A binder for the KaiB domain protein from Chloroflexota must recognize a site built largely from loops, where nonpolar side chains lie among charged groups and exposed backbone. The chemical problem is to cover the nonpolar surface without leaving its polar neighbors deprived of both water and a partner.

Target sequence: MSKIVLQLYIAGHTPRAERAIGTLRRMIESELAGYECDLTIIDVLANPQQAEDQKILATPTLIKSSPPPYRRVIGDLSSVTDLLQVLNLPPKS

Starting minibinder, 82 residues: SPENETLREALGYIRWAVRRFGRLVAEKRPGDDERIRVVFEGVRDFLEVLIAEAKRAGNEEVVREATRLLEFIKRAYPASLQ

Modelled complex:
């Protein structure tokens, strides 16, 4: 129940995409150290049908698909504080 | 080729996203400014990457269509938000 499942949709491995990935990896290793996390990176250029099926309007987009509530964040993902607030994570056990 | 098929699918996806952006701008309400900016930047960035990849692959159709879409969103983007 404490496992955090995340997907990050990007448009190729641009510097903007690499910054978003770096921010998320640091967040997982630090602010989320008490959680079990799965992060999957989906490149829309390689997976356009998946992006359309999930209604990904723009990149980068971060989705927390588990645990509830479902959340998505669109934009440059530059603020860990804002991300943590939007993702609405459960209390650490 | 598998590369050209993927580029065509990416073009289909971004056409959909551009149409959604156009509606967001046309139906703009108070408080939508930040959402419009974020969506514009994401769609612009995707189109720029798609154009670069299509040029590298020699796919002139995708280059032309994605360039047209990029020009469209730039024209549609409200001057007040720049």
């Amino acid at each position: 129940m404490s496992k955090i499942v995340l997907q990050l949709y990007i448009a190729g491995h641009t510097p903007r995409a690499e910054r978003a990935i770096g921010t998320l990896r640091r967040m997982i290793e630090s602010e989320l150290a008490g959680y079990e996390c799965d992060l999957t990176i989906i490149d829309v250029l390689a997976n356009p049908q998946q992006a359309e099926d999930q209604k990904i309007l723009a990149t980068p987009t971060l989705i927390k698909s588990s645990p509830p509530p479902y959340r998505r964040v669109i934009g440059d993902l530059s603020s860990v504080t804002d991300l943590l607030q939007v993702l609405n994570l459960p209390p650490k056990s | 080729s598998p590369e050209n098929e993927t580029l065509r699918e990416a073009l289909g996806y971004i056409r959909w996203a551009v149409r959604r952006f156009g509606r967001l701008v046309a139906e703009k309400r108070p408080g939508d400014d930040e959402r419009i900016r974020v969506v514009f930047e994401g769609v612009r960035d995707f189109l720029e990457v798609l154009i670069a990849e299509a040029k590298r692959a020699g796919n002139e159709e995708v280059v032309r269509e994605a360039t047209r879409l990029l020009e469209f969103i730039k024209r549609a983007y409200p001057a007040s938000l720049q």

All structures and outcomes here are computed, and none has been confirmed by experiment.

The binder starts with two helices against the site. From helix 1, Tyr13 hydrogen-bonds to the backbone of target Ile56, and Trp16 covers target Lys55, Ile56 and Leu57. From helix 2, Phe46, Val49 and Leu50 gather around target Leu45, while Asp45 pairs with target Arg16. Each mutant is compared with the template, the best design so far, and every change is in the binder.

The predicted verdict on Thr6Met/Phe46Tyr is greatly reduced binding. Thr6, on helix 1, only grazes the target, whereas Phe46 rests on target Ala11, Val44 and Leu45. The mutant cannot be placed reliably. A hydroxyl may be costly on that nonpolar patch, but the methionine could also be responsible.

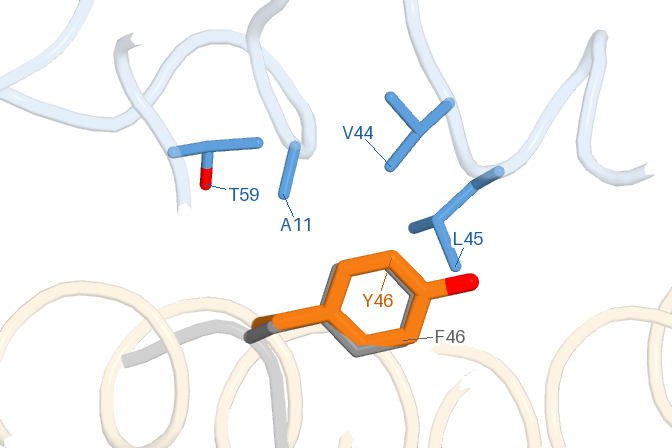
Phe46Tyr, with the old side chain gray, the new one orange, and target Ala11, Val44, Leu45 and Thr59 blue. Only one of the repeated predictions is pictured each time, with dashes for its possible hydrogen bonds; the discussion ignores those that don't recur across predictions.

Owing to Val39Phe/Leu50Met, the modelled complex weakens sharply. The original helix 2 residues cover target Leu57 and Leu45, respectively, and no dependable binding geometry emerges after the changes. Both replacements are nonpolar, which suggests a problem of shape.

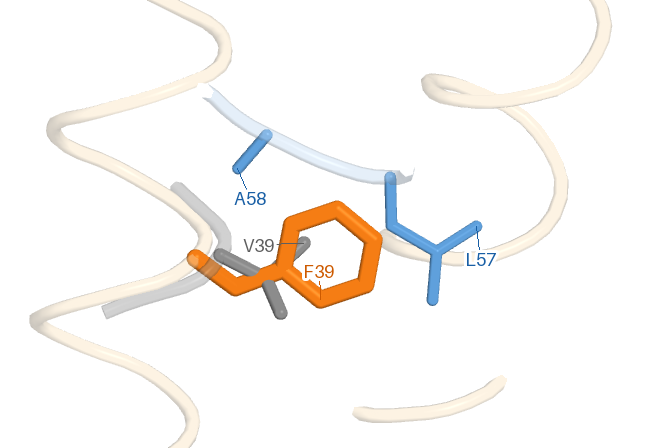
Val39Phe beside target Leu57 and Ala58.

According to the prediction, Val39Trp/Val43Leu makes the binder worse at holding the target. Tryptophan still meets target Leu57, and position 43, a turn along helix 2, remains in marginal contact. The added bulk finds no new partner.

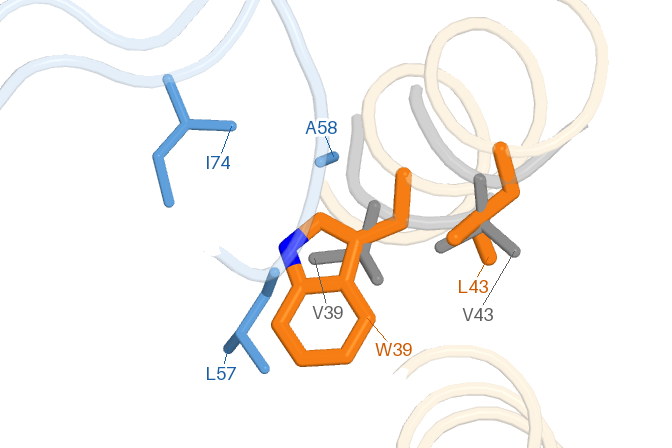
Val39Trp/Val43Leu with target Leu57, Ala58 and Ile74.

For Glu53Arg, the computed verdict is greatly improved binding. The helix 2 glutamate merely brushes target Leu45, but arginine forms a salt bridge with target Asp43. Replacing a like charge with an opposite one plausibly explains the gain. Binder Ala10 and Ile14 also settle onto Leu45, and this mutant becomes the template.

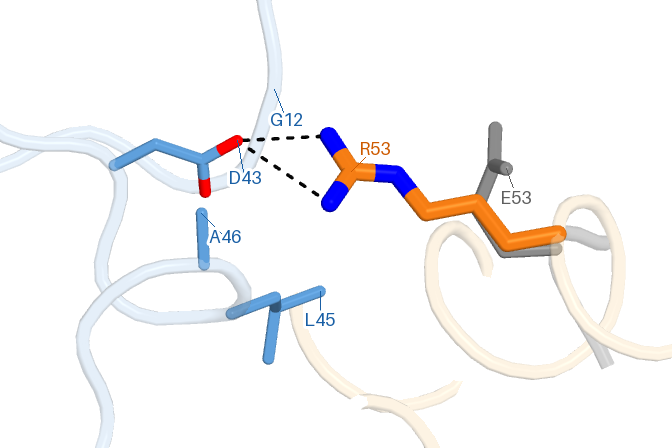
Glu53Arg with target Gly12, Asp43, Leu45 and Ala46.

With Glu9Arg, the predicted complex weakens. Either side chain only skims target Pro48 from helix 1, so the direct contacts do not explain the loss. Elsewhere, binder Phe46 trades target Leu57 and Ala58 for Leu45.

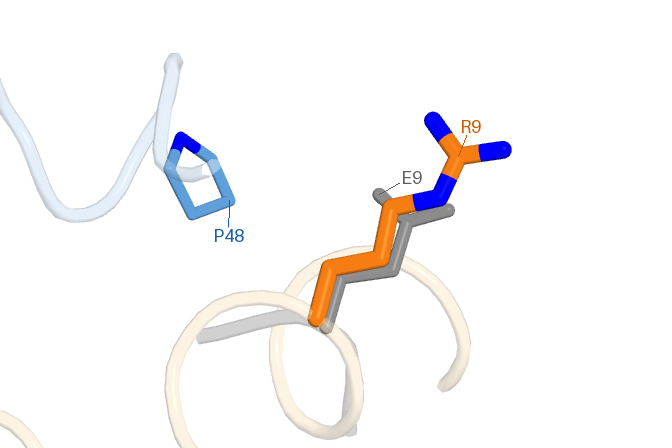
Glu9Arg near target Pro48.

Glu9Phe is predicted to make the binder much worse at holding the target. The ring lies against target Pro48 more fully than glutamate does, but binder Ala10 and Ile14 leave target Leu45. A closer local contact may come at the expense of the seating of helix 1.

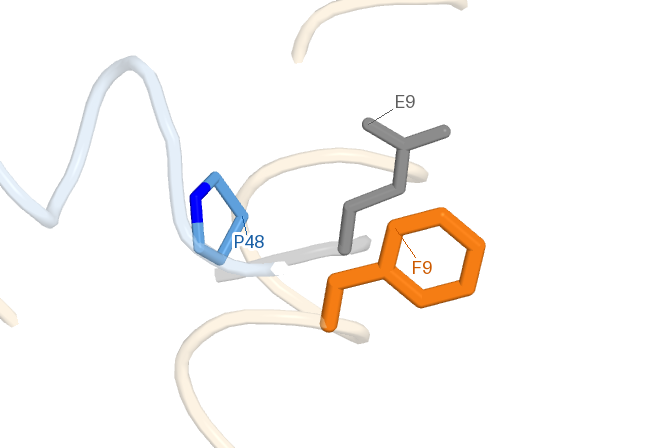
Glu9Phe near target Pro48.

The modelled verdict on Gly42Ser/Phe46Pro is severely reduced binding. Serine adds hydrogen bonds to target Arg16 and the Thr59 backbone, where glycine makes little contact. Proline, however, keeps only target Ala11 from a patch that also includes Val44, Leu57, Ala58 and Thr59. Lost packing and proline's tendency to disrupt helices probably outweigh the new bonds, although the changes are not separated.

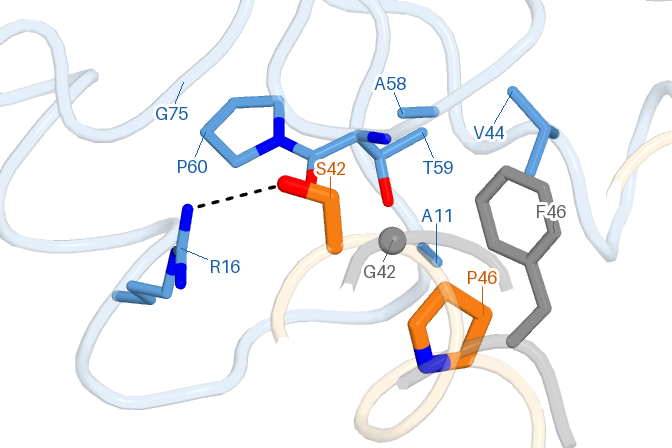
Gly42Ser/Phe46Pro amid target residues including Ala11, Arg16, Val44, Ala58 and Thr59.

Owing to Val38Trp/Arg53Ile, the computed complex weakens greatly. On helix 2, position 38 exchanges target Ile74 for Arg16, Gly75 and Asp76, while isoleucine cannot maintain the salt bridge to target Asp43. Either the large ring's more polar surroundings or the lost charge pair could account for this.

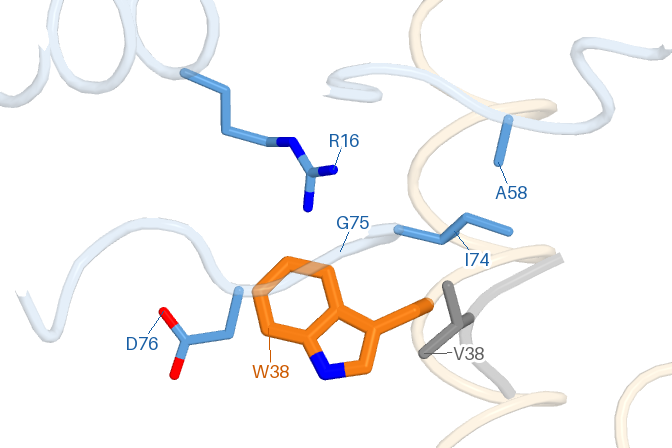
Val38Trp with target Arg16, Ala58, Ile74, Gly75 and Asp76.

According to the prediction, Arg20Glu gives the binder a better hold. Both side chains lean on target Leu57 from helix 1, and binder Tyr13 gains contact with target Leu45. A negative charge may better suit the target loop bearing Lys55, but no new salt bridge supports that inference. The change is carried forward.

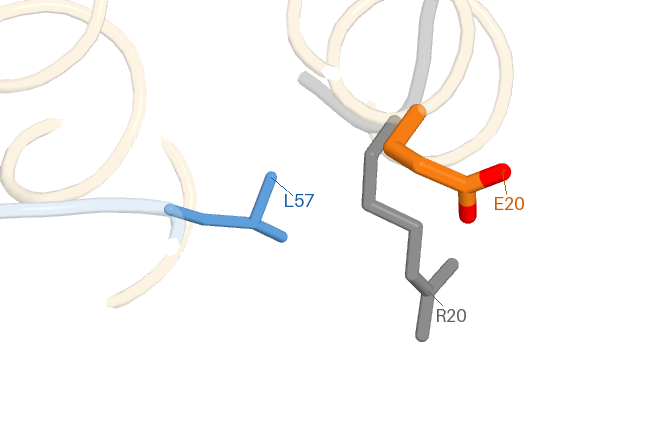
Arg20Glu beside target Leu57.

The verdict on Ala17Met/Arg35Tyr is a large fall in predicted binding. Methionine reaches from helix 1 to target Leu57 and Ala58, and tyrosine from helix 2 to target Ile74, where their predecessors make little or no contact. Meanwhile binder Ala10 and Tyr13 lose target Leu45, suggesting that the added bulk displaces existing packing.

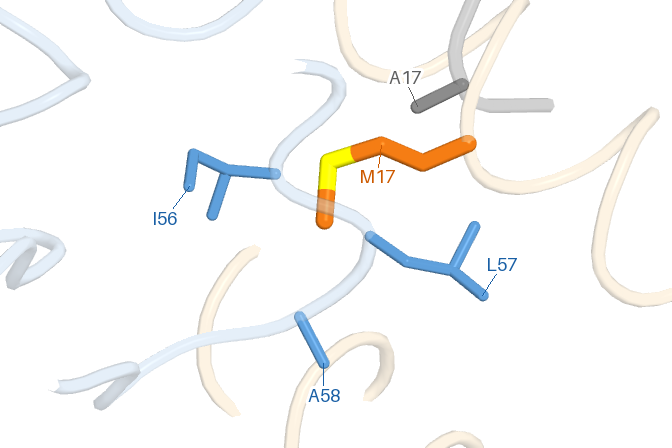
Ala17Met with target Ile56, Leu57 and Ala58.

Ala10Met markedly weakens the modelled complex. Like alanine, methionine touches target Leu45 from helix 1, but the salt bridge between binder Arg53 and target Asp43 disappears. The long side chain may crowd this part of the interface.

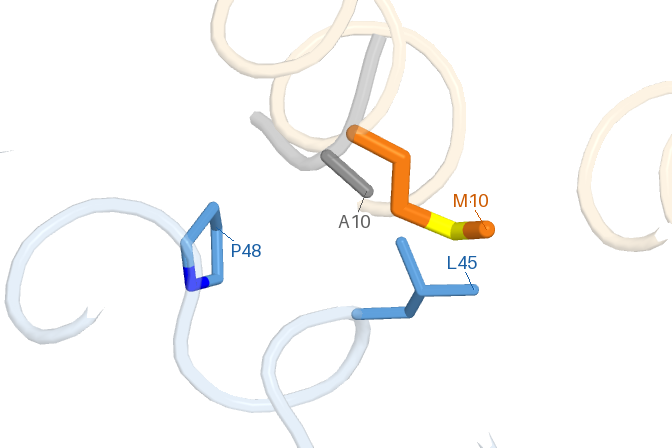
Ala10Met with target Leu45 and Pro48.

In the prediction, Phe46Val leaves the binder about as good at holding the target. Valine retains target Ala11, Val44 and Thr59 and picks up Leu45 in place of Leu57 and Ala58. A smaller nonpolar group apparently suffices, though the template keeps phenylalanine.

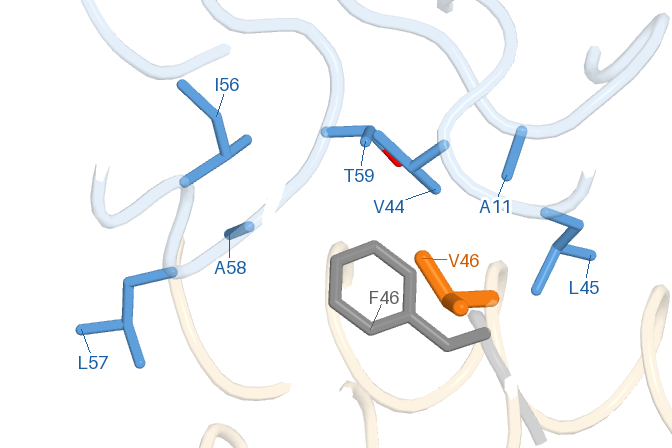
Phe46Val among target residues including Ala11, Val44, Leu45, Leu57 and Thr59.

The computed verdict on Val49Thr/Leu50Phe is much poorer binding. Threonine loosens the contact of position 49 with target Leu45, while phenylalanine presses on it more than leucine does. Binder Tyr13 and Ile14 both lose that residue. Added polarity, added bulk or both may disturb the cluster around it.

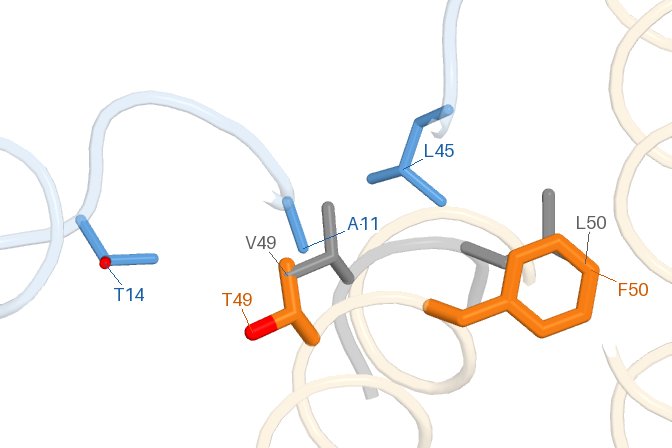
Val49Thr/Leu50Phe with target Ala11, Thr14 and Leu45.

Owing to Trp16Ile, the predicted complex becomes far weaker. Tryptophan spans target Glu52, Lys55 and Leu57 in the template, and the mutant's position on the target is uncertain. A short, branched side chain probably cannot replace the broad face of the indole.

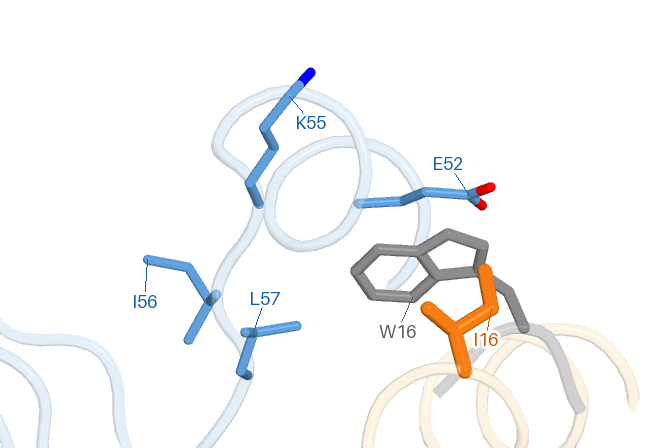
Trp16Ile with target Glu52, Lys55, Ile56 and Leu57.

Thr6Leu/Val43Gln is predicted to improve the binder's hold. Both original residues scarcely reach the target. Leucine now rests on target Pro48, and glutamine hydrogen-bonds to the backbone of target Leu57. Each suits its partner, hydrocarbon against proline ring and amide against peptide group, but their shares of the gain are unknown. This mutant becomes the template.

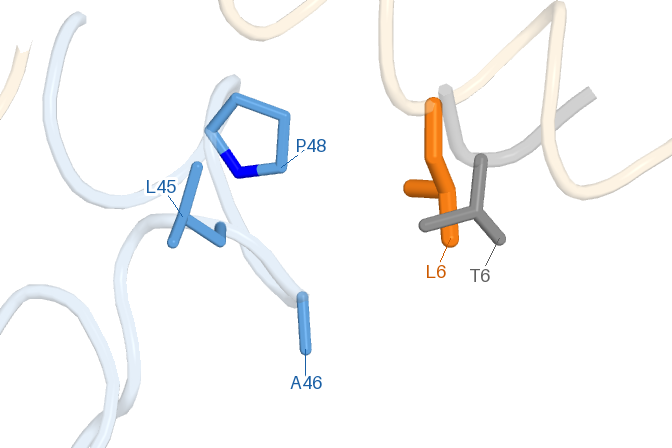
Thr6Leu with target Leu45, Ala46 and Pro48.

The modelled verdict on Ala10Val/Arg53Tyr is essentially unchanged binding. Valine engages target Leu45 and Pro48, which alanine now only grazes, while tyrosine finds no steady partner. In this template Arg53 lies against Leu45 instead of pairing with target Asp43, so one packing contact may simply offset another. Neither change is kept.

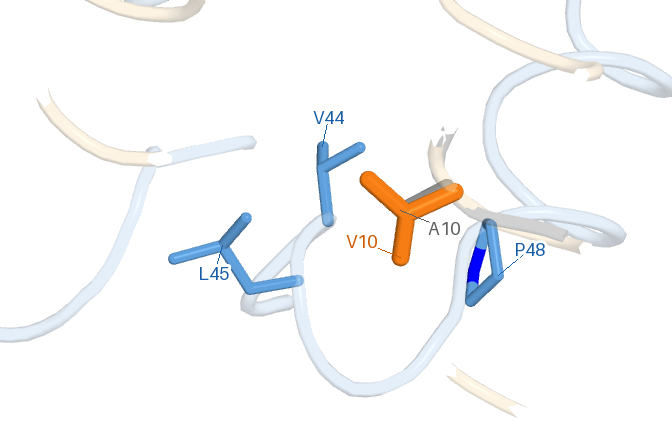
Ala10Val with target Val44, Leu45 and Pro48.

With Gln43Ser, the computed complex weakens greatly. The hydrogen bond to the backbone of target Leu57 is lost, as is the contact of binder Val39 with target Ala58. Serine is polar but seems too short to bridge the gap, and this single change supports a specific role for glutamine.

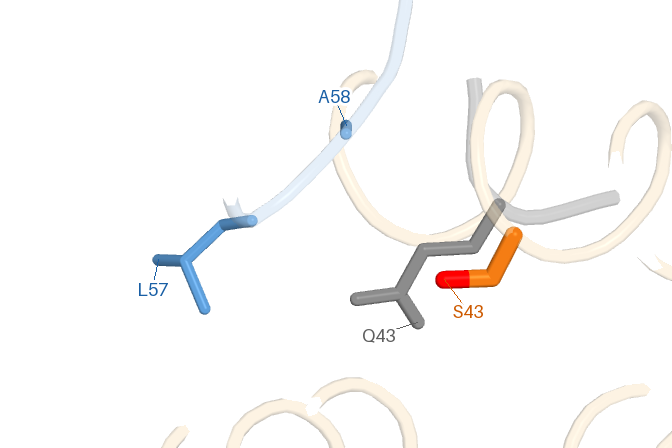
Gln43Ser beside target Leu57 and Ala58.

The best design overall is Thr6Leu/Arg20Glu/Val43Gln/Glu53Arg, which has a confidently modelled interface and is predicted to bind far better than the start.

Final sequence: SPENELLREALGYIRWAVREFGRLVAEKRPGDDERIRVVFEGQRDFLEVLIARAKRAGNEEVVREATRLLEFIKRAYPASLQ

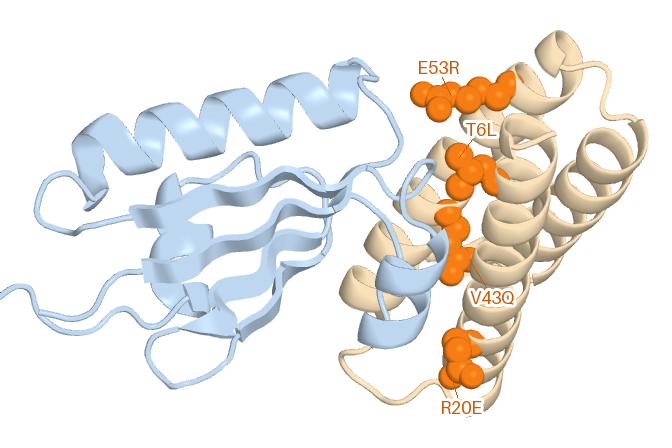
The final complex, with the target pale blue, the binder pale orange and the side chains that differ from the start as orange spheres.

For this target, the predictions favor closely fitted nonpolar packing together with polar groups that reach the loop backbone. On helix 1, they favor the broad ring of Trp16, a small residue at position 10, and glutamate over the alternatives tried at 9 and 20. Leu6 covers target Pro48, and Tyr13, never varied, bonds to the backbone of target Ile56.

On helix 2, they favor Gln43 for the backbone of target Leu57, phenylalanine or valine at 46, and the modest aliphatic side chains of Val38, Val39, Val49 and Leu50 against target Ile74, Leu57 and Leu45. Asp45, also unvaried, pairs with target Arg16. At 53, arginine is much preferred to glutamate, although its salt bridge does not persist in every template.

The predictions disfavor shortening Trp16 or Gln43 and placing methionine at 10. On the weaker evidence of paired changes, they also disfavor proline or tyrosine at 46 and extra bulk at 17, 38, 39 or 50, even where the larger side chain makes new contacts of its own.